# Minibinder mutations against Trichuris dynein light chain

The target is dynein light chain from Trichuris.

Target sequence: MCAARRFEVVCSPDMPEEMKLDALHSALEAIDSYTTAEDMTEHVKMFFDDVWTPSWCCIVGRRFHCSIPLDDYCFISVKLNDLTFLLFKSVR

Starting binder: GRIILNGDDIEFEDLDPDDPYERYFVLHILRQQLFAYGPEALEKAVEKLVKQDREFAEKMLKLFESRKHKKEFTLEVIEYLKKAIANN

Predicted complex (target, then binder):
């Protein structure tokens, strides 16, 4: 069996590379450690609140679309196979 | 890059040592090997990684050591990487 790399990271402008790496890492930890979306999103959100300044929000789903006003929010979106983690925070 | 899984046996091909995202993907696969086959399989997988792509393993170690927040699994992988690199 061959495991191929299947992830994408997309973010608002000026997000540090280290923050994007943390988004991927914490999302991977979440899918490894938990089975419910509630636990997965809580894990990722709490990681970011702890490591990067609070208050982060996290949504996970298989098929959703969003429109995020970049004047008010920054975001990181991590797609892992068919799951997408959307992590966002008010910039005001 | 490509990771070939055959039960508790694992092989690494065409890993990109300059892509830090691939390093975290490999960490994810190593966690799956631990969950599926236990700590002996994890140690063997890390040894295999070092043997098959030393440059990737060294850069992976450097990246993980530089992170401020390290969970216990990441620390365990760091320890196995250091041991395998020293012994190879």

All structures and binding outcomes here are computed predictions, not measurements.

## 1. Glu22→Tyr

Glu22→Tyr, in the binder's first helix, makes the design less likely to bind, by the model. The glutamate forms a salt bridge with target Arg5, which neutral tyrosine cannot replace. The variant has no reliable pose, and the starting design remains the parent.

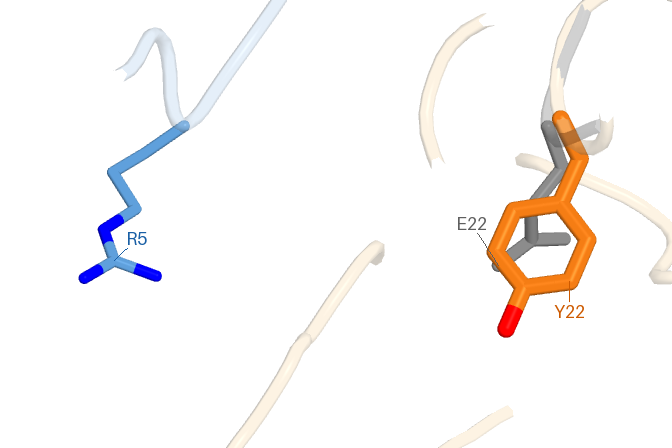
Glu22→Tyr beside target Arg5, with the old side chain gray, the new one orange and target residues blue. The close-ups each come from a single predicted structure, whose polar contacts are dashed; the text follows the consensus of the predictions, so the two can differ.

## 2. Tyr21→Trp and Lys71→Leu

Together, Tyr21→Trp and Lys71→Leu lower the predicted likelihood of binding. Tyr21, in the first helix, lies against target Phe7, Val9, Glu17, Lys20, Leu21 and Leu24 and hydrogen-bonds to Glu17. Loop residue Lys71 only grazes target Glu29 and His43. The model cannot place the variant with confidence, and neither mutation can be blamed individually. Both are dropped.

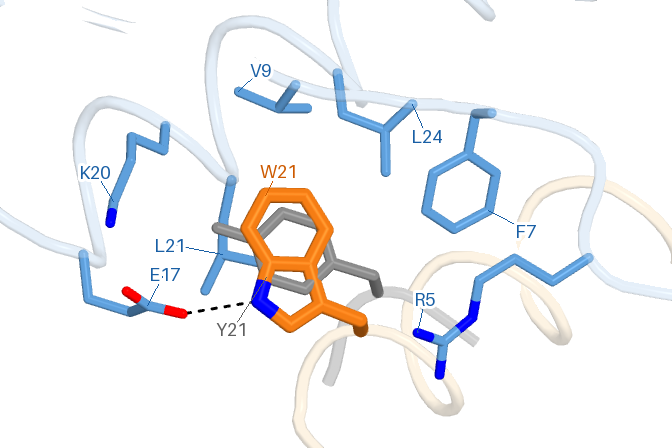
Tyr21→Trp among target Phe7, Val9, Glu17, Leu21 and Leu24.

## 3. Phe25→Gly and Lys71→Ser

With Phe25→Gly and Lys71→Ser, the model finds binding less likely. Phe25, in the first helix, rests on target Ala4 and Arg5. Glycine removes that ring and tends to destabilize helices, though the serine may also contribute. No dependable pose emerges, and the parent stays.

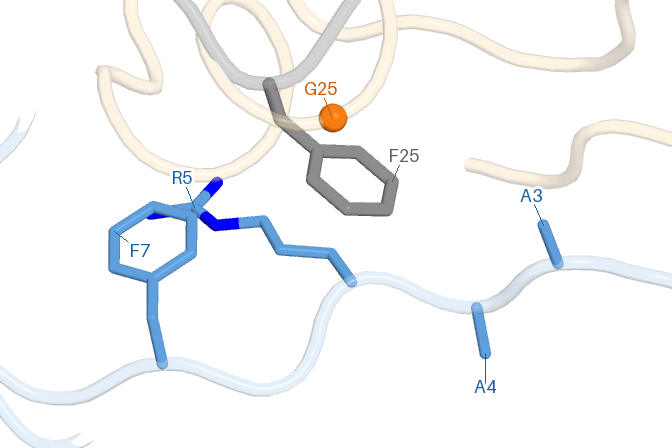
Phe25→Gly, overlaid on the parent's pose, near target Ala3, Ala4, Arg5 and Phe7.

## 4. Ile4→Tyr

Ile4→Tyr makes the design more likely to bind, by the model. In the binder's first strand, isoleucine only brushes target Met1 and Cys2, whereas tyrosine packs against Cys2, perhaps because its ring offers a broader surface. Binder His28 and Arg31 also gain packing with target Asp32 and Glu29, respectively. This variant becomes the parent.

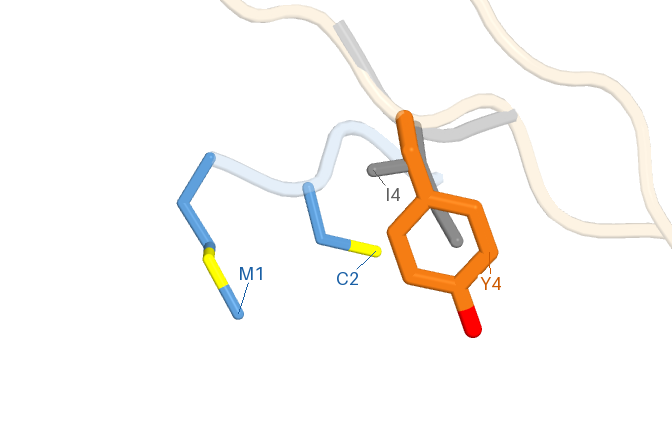
Ile4→Tyr beside target Met1 and Cys2.

## 5. Arg67→Lys

Predicted binding becomes less likely with Arg67→Lys, which is not kept. This loop arginine forms salt bridges with target Glu18 and Asp22, while lysine retains only the one to Asp22. Arginine's wider charged group probably spans the acidic patch better. Binder Phe25 also loses a contact it has with target Phe7 in the parent.

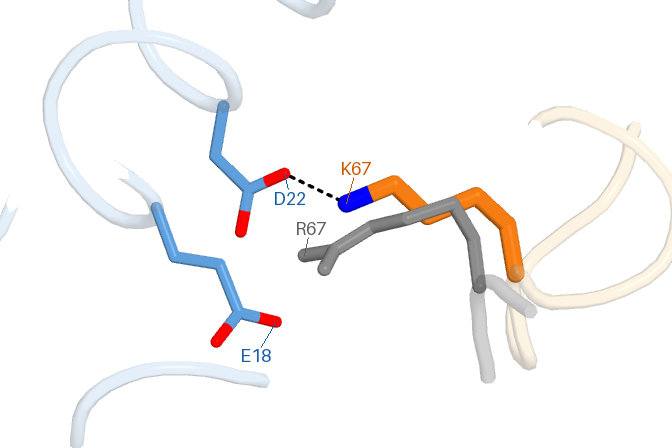
Arg67→Lys near target Glu18 and Asp22.

## 6. Phe25→Gln

Phe25→Gln leaves the design far less likely to bind, by the model, and is discarded. The parent's ring covers target Ala4, Arg5 and Phe7, and the variant has no trustworthy pose. Polar, flexible glutamine is probably a poor match for this largely nonpolar surface.

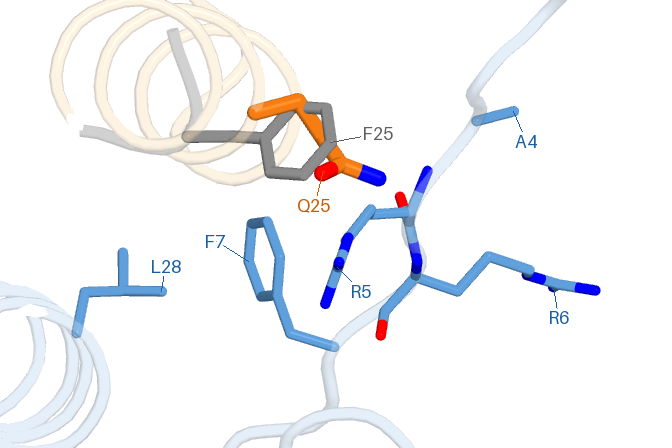
Phe25→Gln, overlaid on the parent's pose, near target Ala4, Arg5, Phe7 and Leu28.

## 7. Leu27→Ile

The model rates Leu27→Ile far less likely to bind, so leucine stays. This first-helix residue has only marginal contact with target His25, too little to explain why the pose becomes uncertain. Isoleucine branches close to the backbone and may disturb the binder's own helix.

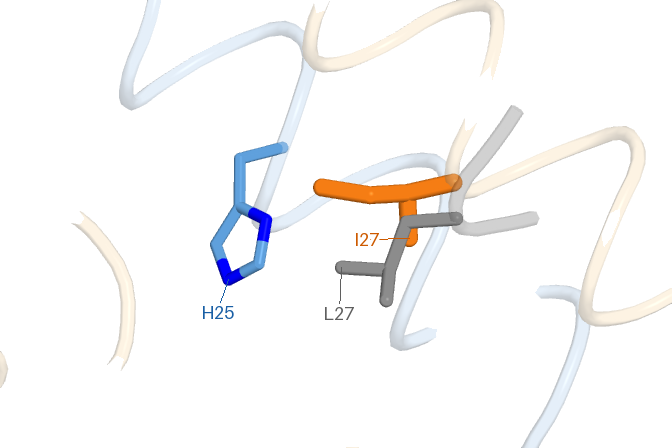
Leu27→Ile beside target His25.

## 8. His28→Met

His28→Met sharply reduces the predicted likelihood of binding and is rejected. From the first helix, histidine packs against target Leu28, Ile31 and Asp32 and hydrogen-bonds to Asp32. Methionine could supply nonpolar contact but cannot donate that bond, which may be why no reliable pose is found.

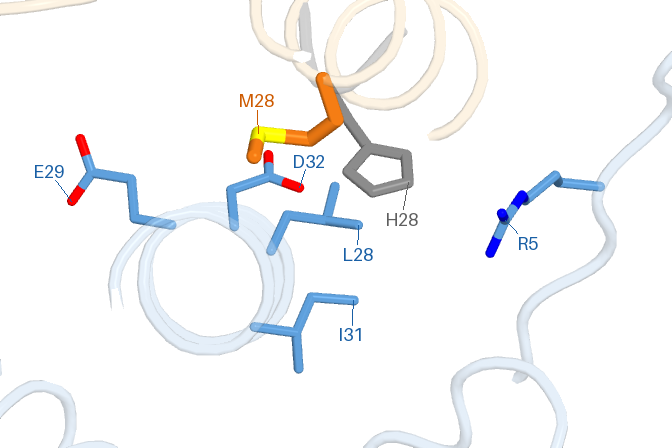
His28→Met, overlaid on the parent's pose, near target Leu28, Ile31 and Asp32.

## 9. Arg67→Met

With Arg67→Met, the design is far less likely to bind, by the model, and the parent is unchanged. Methionine cannot form salt bridges to target Glu18 or Asp22, and the pose is uncertain. Alongside the milder loss with lysine, this suggests that both positive charge and arginine's shape matter.

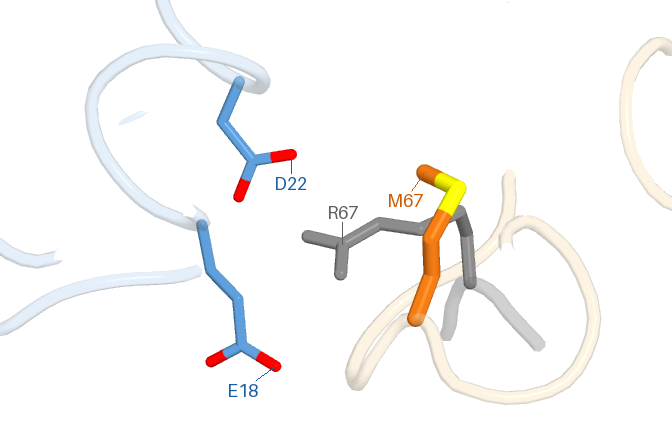
Arg67→Met near target Glu18 and Asp22.

## 10. Leu5→Lys

The model judges Leu5→Lys more likely to bind, and it is carried forward. Both residues make the same backbone-to-backbone hydrogen bond from the first strand to target Met1, so the contacts do not explain the gain.

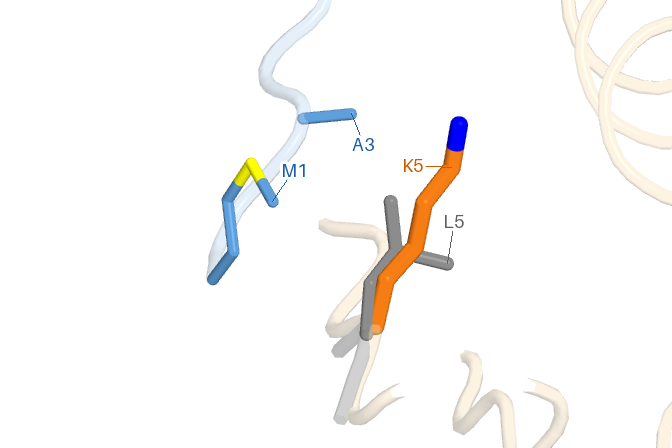
Leu5→Lys near target Met1 and Ala3.

## 11. Lys71→Arg

Lys71→Arg raises the predicted likelihood of binding and gives the new parent. Where lysine hardly reaches the target, arginine forms salt bridges with target Asp22 and Glu29. It also hydrogen-bonds to target His25, Ser26 and the Asp22 backbone, and packs against His25, Ser26 and Phe47. Its longer reach and multiple hydrogen-bond donors probably allow this network.

Binder Tyr24, Phe25 and Leu27 gain contacts with target Leu24, Ala3 and His25, respectively. Binder Tyr21 loses target Lys20, and binder Arg67 loses its bridge to target Glu18.

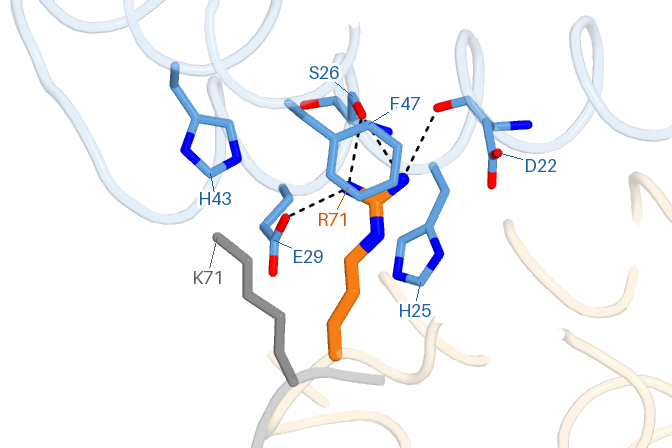
Lys71→Arg among target Asp22, His25, Ser26, Glu29 and Phe47.

## 12. Gln32→Val

Binding is far less likely with Gln32→Val, by the model, and the mutation is dropped. The first-helix glutamine only skims target Asp32, so its contacts do little to explain the loss of a dependable pose. Valine may be unsuitable because it is nonpolar beside an acid and less favorable in helices.

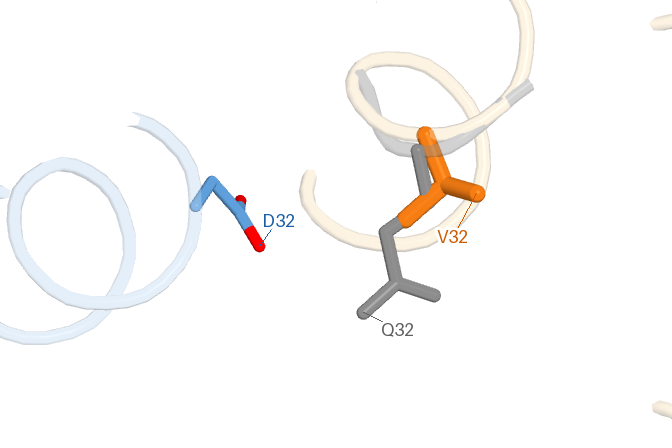
Gln32→Val, overlaid on the parent's pose, beside target Asp32.

## 13. Leu63→Ile

Leu63→Ile makes predicted binding far less likely and is not retained. In the third helix, leucine grazes target Leu21, while isoleucine makes no consistent target contact. Binder His28 loses packing with target Asp32. Binder Arg67 trades a hydrogen bond to the target Glu18 backbone for a salt bridge, and binder Arg71 gains packing with target Glu29. These mixed changes do not account for so large a decline.

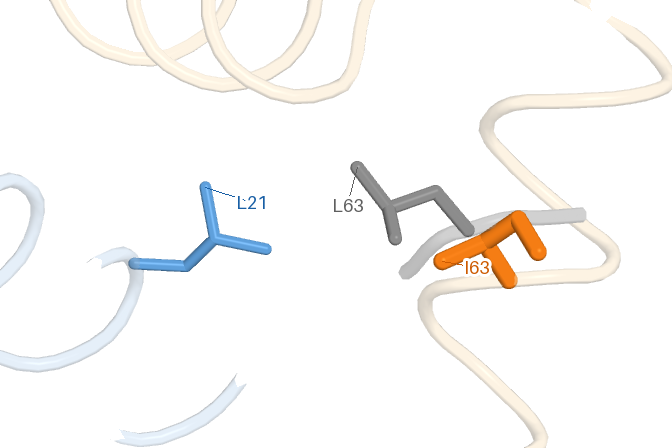
Leu63→Ile near target Leu21.

## 14. Tyr4→Phe and Leu63→Phe

Combining Tyr4→Phe and Leu63→Phe makes the design more likely to bind, by the model, and both enter the parent. Binder Phe4 keeps the packing against target Cys2 without a hydroxyl. The larger Phe63 now packs against target Leu21, which binder Pro20 and Tyr21 release. At target Glu18, binder Arg67 exchanges its hydrogen bond to the backbone for a salt bridge, and binder Lys68 adds packing and a backbone hydrogen bond. Neither mutation is tested alone, so the credit cannot be divided.

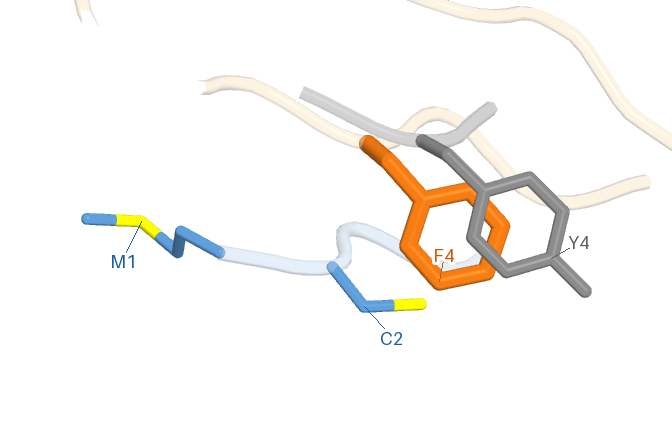
Tyr4→Phe beside target Met1 and Cys2.

## 15. Tyr24→Ser

By the model, Tyr24→Ser is far less likely to bind, and tyrosine is retained. Its ring extends from the first helix over target Leu21, Leu24 and His25. Serine is probably too small and polar to cover this stretch of target helix, and the variant cannot be placed reliably.

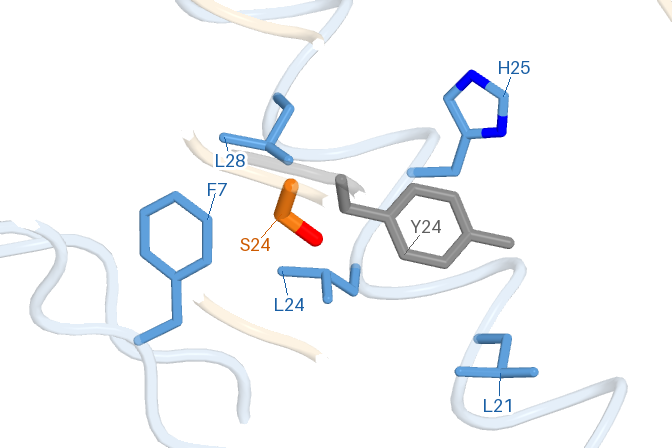
Tyr24→Ser, overlaid on the parent's pose, near target Leu21, Leu24 and His25.

## 16. Glu22→Lys

Glu22→Lys lowers the modelled likelihood of binding and is set aside. The salt bridge to target Arg5 disappears, lysine finds no stable target contact, and the pose shifts. Binder Pro20 and Tyr21 regain target Leu21 and Glu17, respectively, while binder Tyr24, Leu27 and Lys68 lose contacts. As with tyrosine, removing the negative charge is a likely cause.

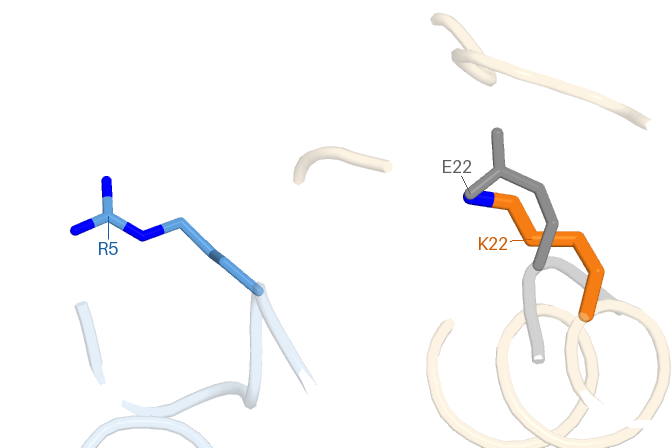
Glu22→Lys near target Arg5.

## 17. Tyr21→Val

With Tyr21→Val, the design is about as likely to bind as the parent, by the model, and the parent stays. Tyrosine here contacts target Arg5, Val9 and Leu24, while valine contacts target Phe7 and Leu24. A small nonpolar side chain appears sufficient in this background.

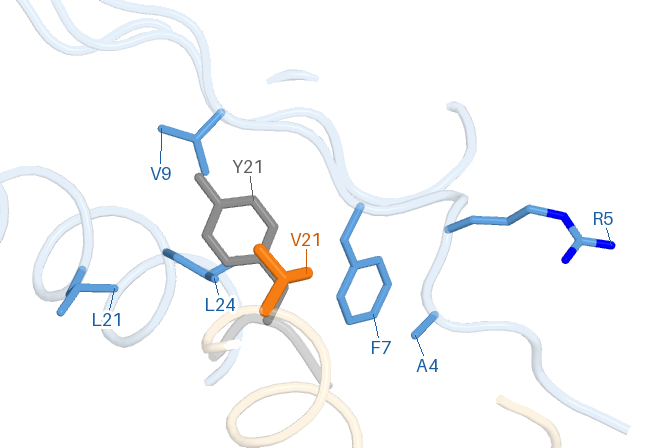
Tyr21→Val among target Arg5, Phe7, Val9 and Leu24.

## 18. Lys5→Phe

The model finds Lys5→Phe less likely to bind, so lysine remains. The backbone hydrogen bond to target Met1 is lost, and phenylalanine only brushes target Met1 and Cys2. Binder Pro20 and Tyr21 regain target Leu21 and Glu17, but binder Leu27 and Lys68 lose target His25 and Glu18. The ring may disrupt strand pairing that both leucine and lysine permit.

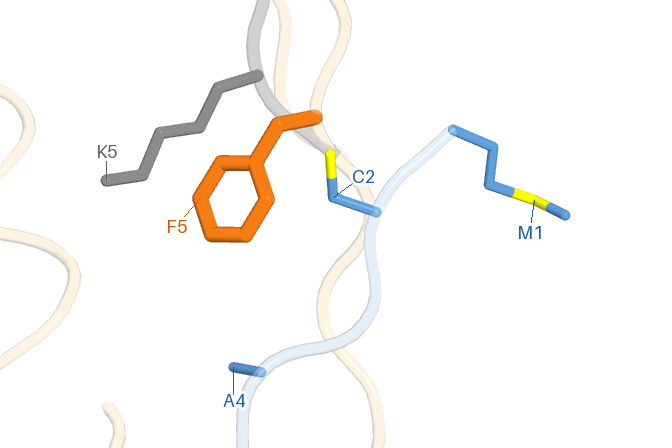
Lys5→Phe near target Met1, Cys2 and Ala4.

## The best design and what the predictions favor

The best design comes from step 14 and carries Ile4→Phe, Leu5→Lys, Leu63→Phe and Lys71→Arg. By the model, it is far more likely to bind than the starting design, and its interface is predicted with confidence.

Final binder: GRIFKNGDDIEFEDLDPDDPYERYFVLHILRQQLFAYGPEALEKAVEKLVKQDREFAEKMLKFFESRKHKREFTLEVIEYLKKAIANN

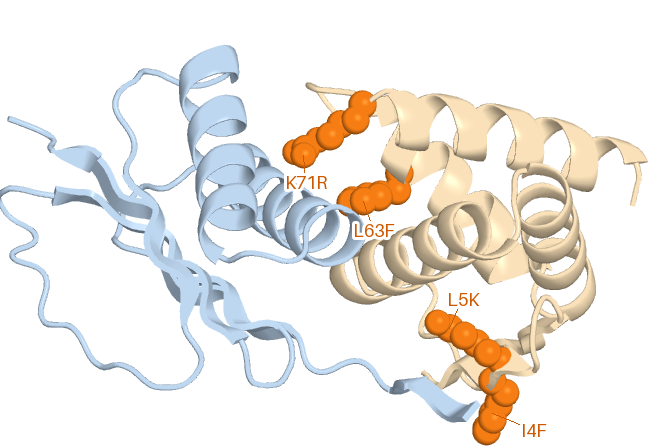
The final complex, with the target pale blue, the binder pale orange and side chains that differ from the start as orange spheres.

The predictions favor a binder strand paired with the target's N-terminus, with binder positions 3 and 5 bonding to the backbone of target Ala3 and Met1. An aromatic ring suits position 4, and lysine is preferred at position 5.

In the binder's first helix, they favor aromatic side chains at 24 and 25, covering the target surface around Leu21, Leu24, Ala4 and Phe7. Position 21 accepts tyrosine or valine. Binder Asp19 and Glu22 pair with target Arg5, while binder His28, Arg31 and Gln32 supply polar partners for target Asp32.

In the binder loop, arginine is favored over lysine at both 67 and 71, facing the target's acidic Glu18, Asp22 and Glu29. Nearby, binder Phe63 covers target Leu21, although its separate benefit is untested.

The predictions argue against removing the charge at binder positions 22 or 67, small or polar replacements at 24 and 25, methionine at 28 and phenylalanine at 5. They also disfavor isoleucine at 27 or 63 and valine at 32, helical positions that prove sensitive despite little target contact when mutated.